Tuning a minibinder against a Reichenbachiella protein

The starting design is a helical minibinder of 68 residues, and the prediction cannot settle how it sits on its target, a T9SS type A sorting domain-containing protein from Reichenbachiella sp. Nothing here is measured in a lab: every structure and every effect is computed.

Target sequence: VNNQDLDRAQLYPNPVEQTLHLKPEASMMGAIQVYIFKESGKIVETTTLHKTHLTQVFEIDVQNLNRGLYFVKMINDNTTATFKISKE

Starting design: MSKKELNRKARKILKKAEKAVKKGDYDKAFDIVLEFYIKNGADDSDFDSETRSQMTDVKRAYVKYVDQ

Computed backbone of the complex, before any changes:
């Protein structure tokens, strides 16, 4: 069993145009707060995901975001993860 | 809530966030600031200039940390 594939968080596509797919790491369960922010630190998107399965992919509509560099932070009670993405 | 009270509360949490920055715990510092913005529905325009500058310093430190 390849635990890296099950546990690893993934955000795709990168670059992204309209729909960002978020696969939180397997251990990140329940309510997950997601923040998208610019390189300046300005928060442009917030949402809450509700993860009920070890492998689960969520979608966020990002078509309204301007072109540029963004960071996506995912937080639950125990874990935080941040990813750099490019919006086209 | 009044802008005066919002800024007073912001300065309180900024003391905690700045301590975290000094310890190099940029995740903690950013979480403190981010939670404040979300809980209060706050925008940078709600803060006086000194408070806004301190918020920006914490956010900038975090961005630099994660971009490495």
């Amino acid at each position: 069993v390849n635990n890296q594939d099950l546990d690893r968080a993934q955000l795709y596509p990168n670059p992204v145009e309209q729909t960002l797919h978020l696969k939180p790491e397997a251990s990140m369960m329940g309510a997950i707060q997601v923040y998208i922010f610019k390189e300046s630190g300005k928060i442009v998107e917030t949402t809450t995901l509700h993860k009920t399965h070890l492998t689960q992919v969520f979608e966020i509509d990002v078509q309204n975001l301007n072109r540029g560099l963004y960071f996506v932070k995912m937080i639950n009670d125990n874990t935080t993860a941040t990813f750099k993405i490019s919006k086209e | 809530m009044s802008k005066k009270e919002l800024n007073r509360k912001a300065r309180k949490i900024l003391k905690k966030a700045e301590k975290a920055v000094k310890k190099g715990d940029y995740d903690k510092a950013f979480d403190i600031v981010l939670e404040f913005y979300i809980k209060n529905g706050a925008d940078d325009s709600d803060f006086d200039s000194e408070t806004r500058s301190q918020m920006t310093d914490v956010k900038r430190a975090y961005v630099k940390y994660v971009d490495q």

Each step makes substitutions in the baseline, meaning the best binder so far.

1. D27E/L34A/I38L/K59N changes three residues in helix 2 and one in helix 3, none with reliable contacts yet. How would binding shift? It is predicted to strengthen greatly, and this becomes the baseline. E27 forms a salt bridge with target K73, A34 rests against target I43, and L38 finds no lasting partner. N59 lies along target residues 37 to 41, hydrogen bonding to the backbone of K38 and E39. The charge pair and backbone bonds may anchor the binder, but the four substitutions share the credit.

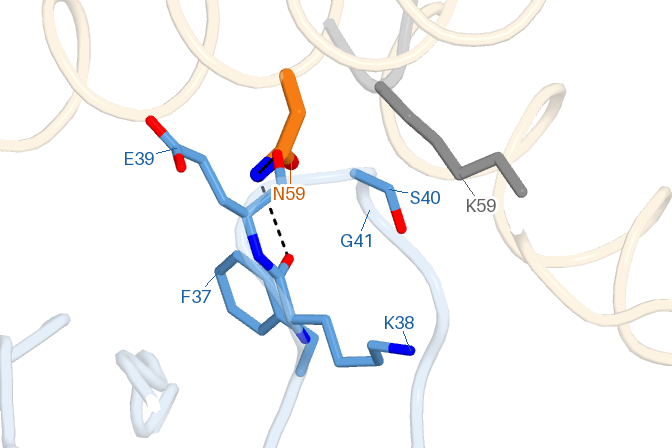
K59N beside target F37 to G41, with the old side chain gray, the new one orange and target residues blue. These views use one predicted model apiece and draw its polar contacts as dashes; the text counts only contacts that most of the models share.

2. D67M replaces a helix 3 aspartate that has no stable hold on the target. What should we expect relative to the baseline? Predicted binding improves, so M67 is carried forward. It settles against target T82 and F83, while binder F30 trades target I43 for Y35. A flexible, nonpolar side chain probably covers this surface more readily than a charge that prefers water.

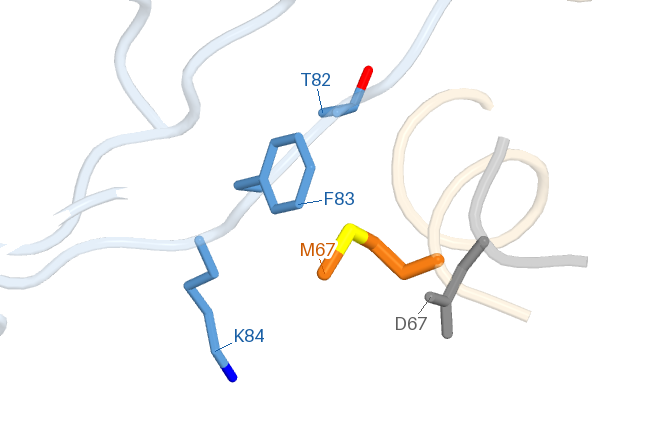
D67M with target T82, F83 and K84.

3. A42V/T51V/N59K/M67D alters a loop alanine grazing target K42, a helix 3 threonine without a partner, the backbone-bonding N59 and the new methionine. Does this variant outperform the baseline? No, it is predicted to underperform. The binder shifts, and neither valine engages. K59 touches target G41 and I43 without the backbone bonds, while D67 pairs with target K84 but sits near the negative E39. Lost bonds and charge repulsion may both contribute.

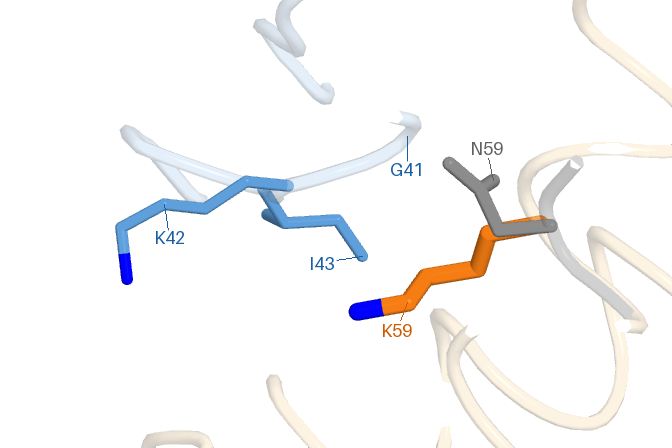
N59K with target G41, K42 and I43, the old binder laid onto the new pose.

4. F30N/Y37Q/L38D/D44S replaces three helix 2 residues and one in the loop. On the target, F30 touches Y35, F37 and K73; Y37 touches G41 and K42; L38 touches I43; and D44 bonds to K38 and S40. Is this bad news for binding? Yes, predicted binding suffers badly. The binder docks differently, with N30 hydrogen bonding to target K73 and S44 to target E25, while Q37 and D38 make only glancing contact. The polar replacements probably cannot make up for the lost hydrophobic surface.

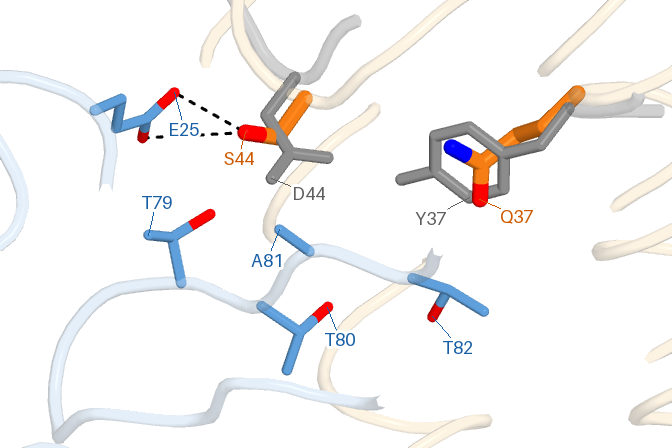
D44S/Y37Q with target E25 and T79 to T82, the old binder laid onto the new pose.

5. E27D/V63H shortens the acid paired with target K73 and replaces a helix 3 valine touching target F71. How does it stack up against the baseline? It is predicted to fall far behind, with no dependable placement on the target. Histidine may be too bulky and polar for the valine's site, or aspartate may reach less well; this pair cannot tell us which.

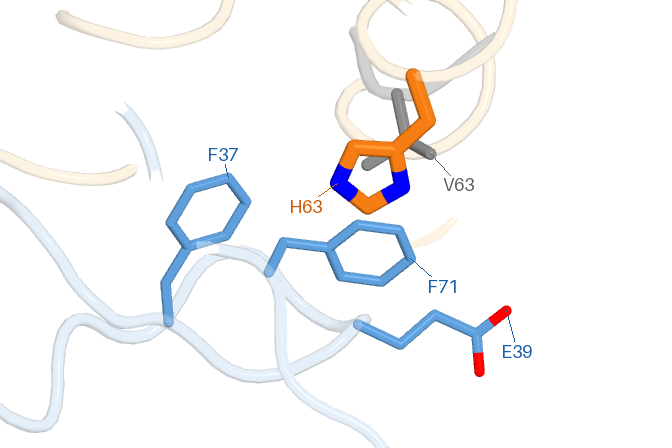
V63H with target F37, E39 and F71.

6. R52A/V66L changes two helix 3 residues, an arginine with no regular partner and a valine against target T82. Which way would binding move? It is predicted to strengthen, making this the baseline. A52 stays uninvolved, while L66 reaches target F37 and F71. The binder shifts: E27 adds a hydrogen bond to target T80, D31 pairs with target K73, and A34 moves from target I43 to Y35. Leucine's longer reach toward two aromatic rings is a plausible reason, though it is not tested alone.

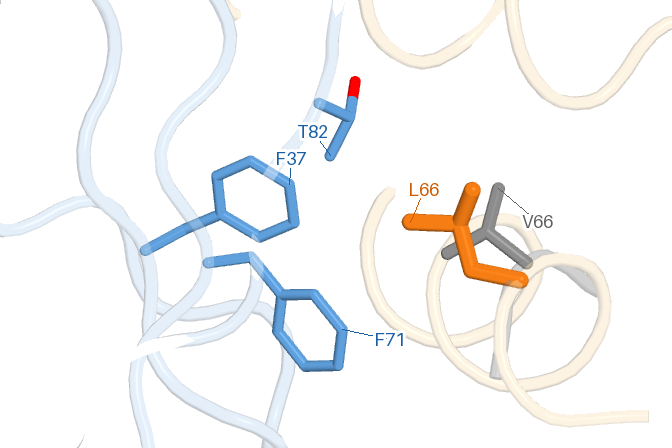
V66L with target F37, F71 and T82, the old binder laid onto the new pose.

7. F30V/M67D removes the ring lying against target Y35, F37 and K73, and the methionine now touching target E39 and F71. What is the expected result? Binding is likely much impaired, and the model cannot place the binder with confidence. Valine probably covers too little of the aromatic patch, and aspartate may again be repelled by target E39.

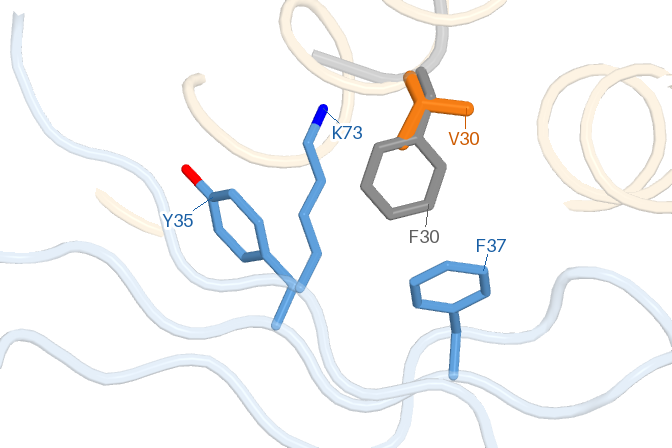
F30V with target Y35, F37 and K73, the variant laid onto the earlier design's pose.

8. D31M/A34D/R60H/V63H changes four interface residues. On the target, D31 pairs with K73, A34 touches Y35, R60 touches S40, and V63 meets F37, E39 and F71. Is it fair to say this beats the baseline? No, it is predicted to do far worse, with no trustworthy arrangement. Methionine cannot form the salt bridge, and polar groups at 34 and 63 may be costly to bury, but no single cause is isolated.

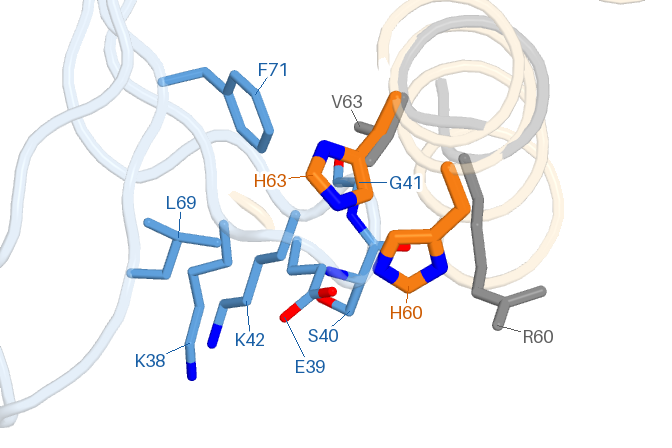
V63H/R60H with target K38 to K42, L69 and F71, the variant laid onto the earlier design's pose.

9. A34F/M67I enlarges the alanine facing target Y35 and puts a branched side chain where methionine meets target E39 and F71. Does this spell trouble? Yes, predicted binding drops sharply and the docking becomes uncertain. Both replacements are hydrophobic, so shape is the likelier issue: a ring may not fit at 34, or isoleucine may lack methionine's reach.

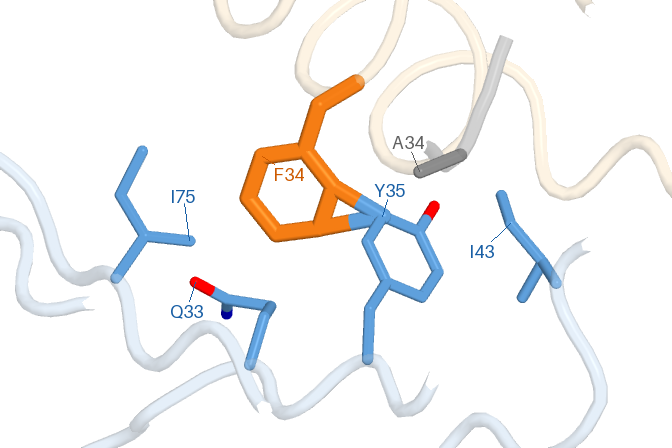
A34F with target Q33, Y35, I43 and I75.

10. L38F replaces the helix 2 leucine that now spans target Q33, Y35, T46 and T47. Where does it stand against the baseline? Behind it, by prediction. Of those four partners, F38 keeps only target Q33, and binder Y37 loses target I43. A flat, rigid ring seems to fit across these strands less well than leucine.

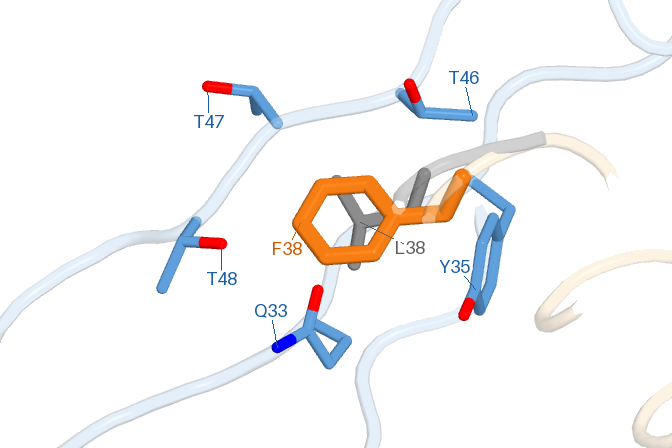
L38F with target Q33, Y35 and T46 to T48.

11. F30W/Y62L enlarges the ring against target Y35, F37 and K73, and removes a helix 3 ring touching target F37. How would binding respond? It would likely weaken greatly, and no convincing complex emerges. Both substitutions disturb the cover over target F37, where tryptophan may crowd and leucine may leave a gap.

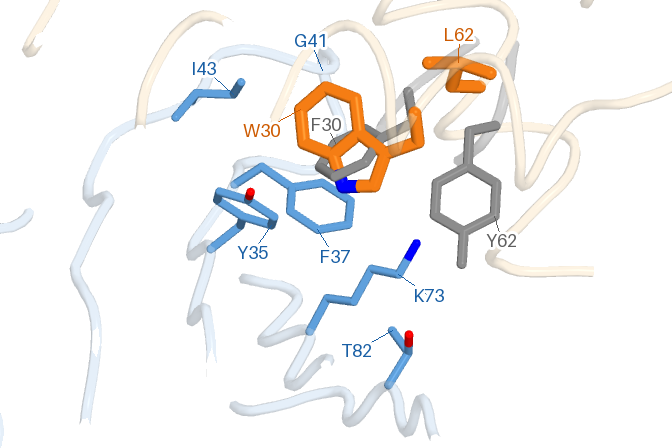
F30W/Y62L with target residues including Y35, F37 and K73, the variant laid onto the earlier design's pose.

12. L38H/D44L/N59D/M67I replaces the leucine spanning target Q33, Y35, T46 and T47, the loop aspartate skimming target K42, the asparagine now bonded to the backbone of target G41, and the methionine by target E39 and F71. What outcome should we expect? Binding is likely far poorer, with the binder's position unresolved. Aspartate at 59 cannot donate a hydrogen bond as asparagine can, which may matter, though any of the four could contribute.

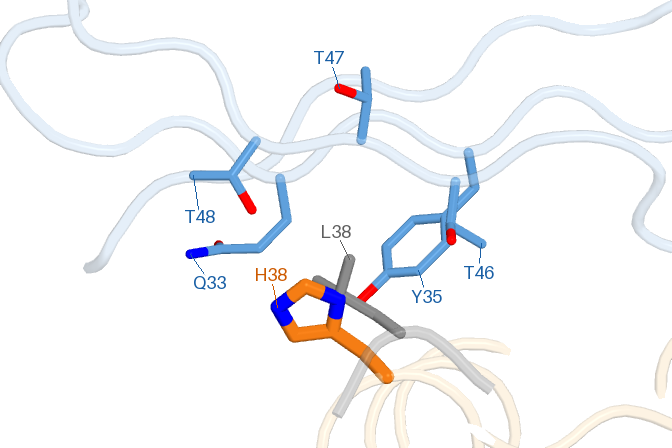
L38H with target Q33, Y35 and T46 to T48.

13. Y37F removes just the hydroxyl from a helix 2 tyrosine resting on target I43. Does this outdo the baseline? No, it is predicted to fall far short. The new ring still touches target I43; elsewhere, binder T56 loses target K42 while F30 and L66 each gain a partner. These contacts do not explain so large a drop.

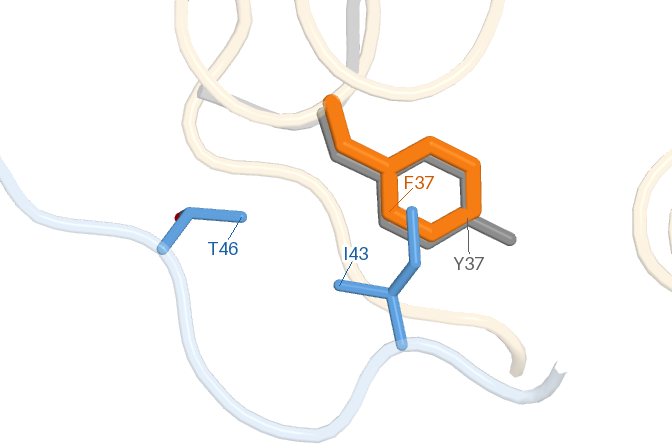
Binder Y37F with target I43 and T46.

14. E27Q/F30Q puts glutamine in place of both the acid bonded to target K73 and T80 and the ring against target Y35, F37 and K73. Is that unwelcome news? Yes, predicted binding suffers heavily. Q27 only brushes its former partners, while Q30 keeps all three and adds a hydrogen bond to target K73. That bond probably cannot repay the loss of a salt bridge and an aromatic ring.

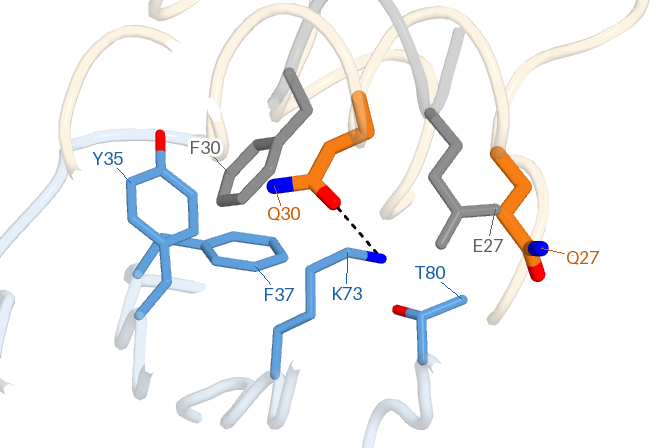
F30Q/E27Q with target Y35, F37, K73 and T80.

15. F30L changes only the ring touching target Y35, F37 and K73, keeping the position hydrophobic. How does it compare with the baseline? It is predicted to trail. L30 holds target F37 and K73 but misses Y35, and binder L66 and M67 each lose a contact. Leucine appears to stand in only partly for the broad aromatic face.

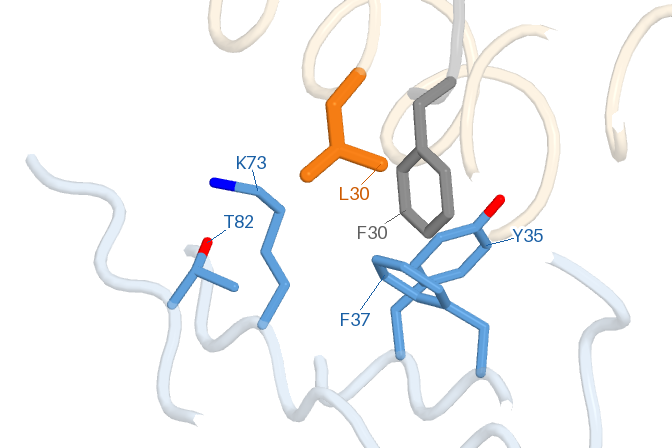
F30L with target Y35, F37, K73 and T82.

16. L38F/D44G/R60K/M67Q changes the leucine across target Q33, Y35, T46 and T47, the aspartate near target K42, the arginine on target S40, and the methionine at target E39 and F71. What happens to binding? It would probably weaken greatly. F38 keeps three partners, G44 has none, K60 stays on target S40, and Q67 hydrogen bonds to target E39 while touching F71. The drop exceeds that for L38F alone, suggesting the other substitutions add a cost that the contacts do not reveal.

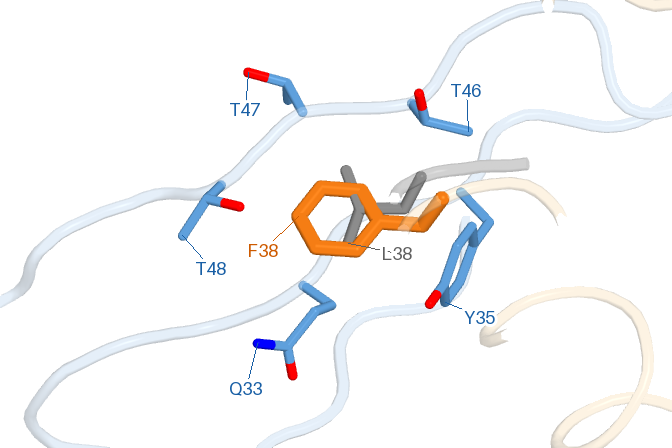
L38F with target Q33, Y35 and T46 to T48.

17. F30I offers leucine's isomer in place of the ring on target Y35, F37 and K73. What is expected relative to the baseline? Binding is likely much impaired. I30 touches all three, yet binder L38 loses target Y35 and T47, and E27 lies less closely against target K73. Branching next to the backbone may suit this helix position poorly, and keeping the same partners need not mean keeping the fit.

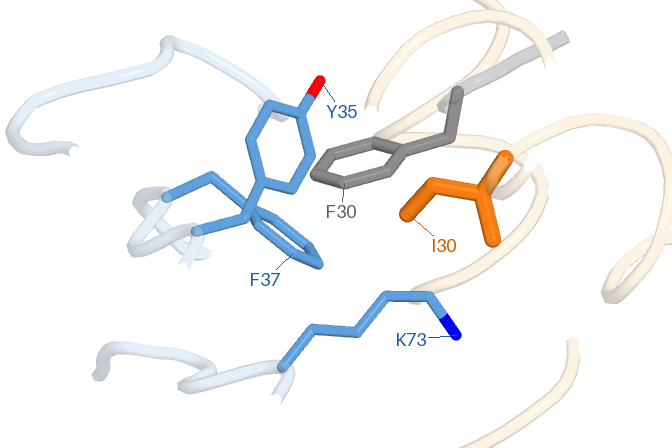
F30I with target Y35, F37 and K73.

18. R8K/E27D/E35Q/L38Q alters a helix 1 arginine with no target partner, the acid bonded to target K73 and T80, a helix 2 glutamate grazing target Y35, and the leucine across target Q33, Y35, T46 and T47. Does this surpass the baseline? No, it is predicted to underperform. K8 and Q35 contribute little, D27 keeps the salt bridge but loses target T80, and Q38 hydrogen bonds to target Y35 and T48. These bonds may not offset leucine's lost packing. Since the complex survives E27D here, V63H becomes the stronger suspect in step 5.

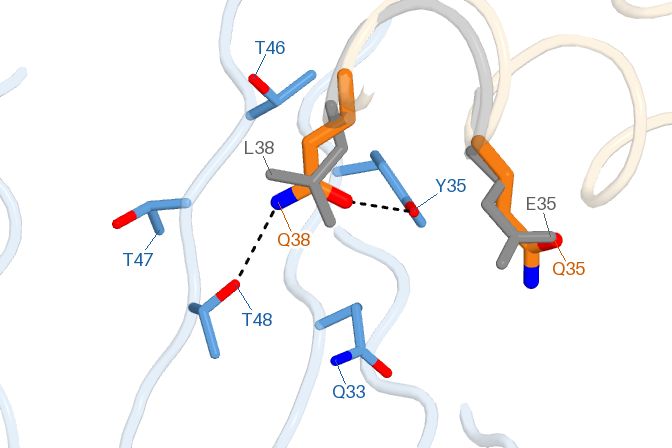
L38Q/E35Q with target Q33, Y35 and T46 to T48.

19. Y62N swaps the helix 3 tyrosine against target F37 for a small polar residue. Is this bad for binding? Yes, predicted binding falls steeply. N62 has no lasting contact, and the binder shifts, breaking D31's salt bridge to target K73 and pulling A34 off target Y35. The tyrosine ring probably braces the whole arrangement.

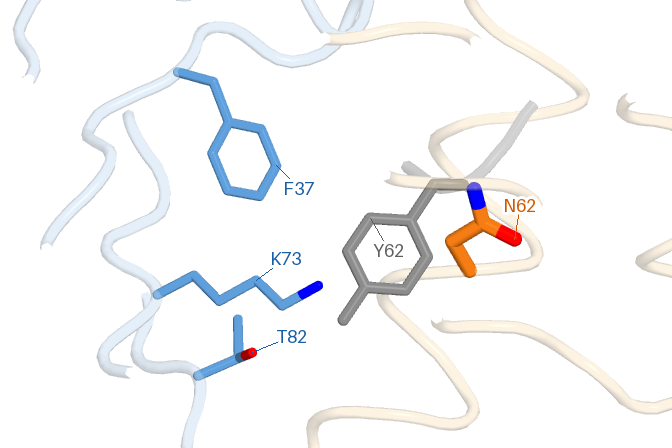
Y62N with target F37, K73 and T82.

The best design overall comes from step 6 and carries D27E/L34A/I38L/R52A/K59N/V66L/D67M. It has a confidently modelled interface and is predicted to bind far better than the start.

Final design: MSKKELNRKARKILKKAEKAVKKGDYEKAFDIVAEFYLKNGADDSDFDSETASQMTDVNRAYVKYLMQ

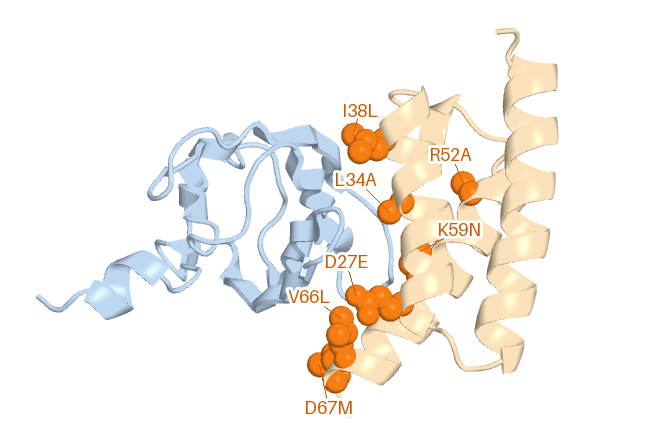
The whole final complex, with the target pale blue, the binder pale orange and side chains that differ from the start as orange spheres.

What does this target want? The predictions favor closely fitted hydrophobic cover from helices 2 and 3 over target Y35, F37 and F71. Single substitutions give the clearest support for binder F30, Y37, L38, Y62 and M67: phenylalanine over leucine or isoleucine at 30, tyrosines at 37 and 62, leucine over phenylalanine at 38, and methionine over aspartate at 67. Combined substitutions suggest, less firmly, a small residue at 34, valine at 63 and leucine at 66.

Around that core, the predictions favor acids at binder 27 and 31 facing target K73, with glutamate at 27 also reaching T80, and asparagine at 59 bonding to the backbone of the target loop around G41. They argue against a negative charge near target E39, extra bulk at binder 34 or 63, and trading hydrophobic contacts for polar ones, even when new hydrogen bonds appear.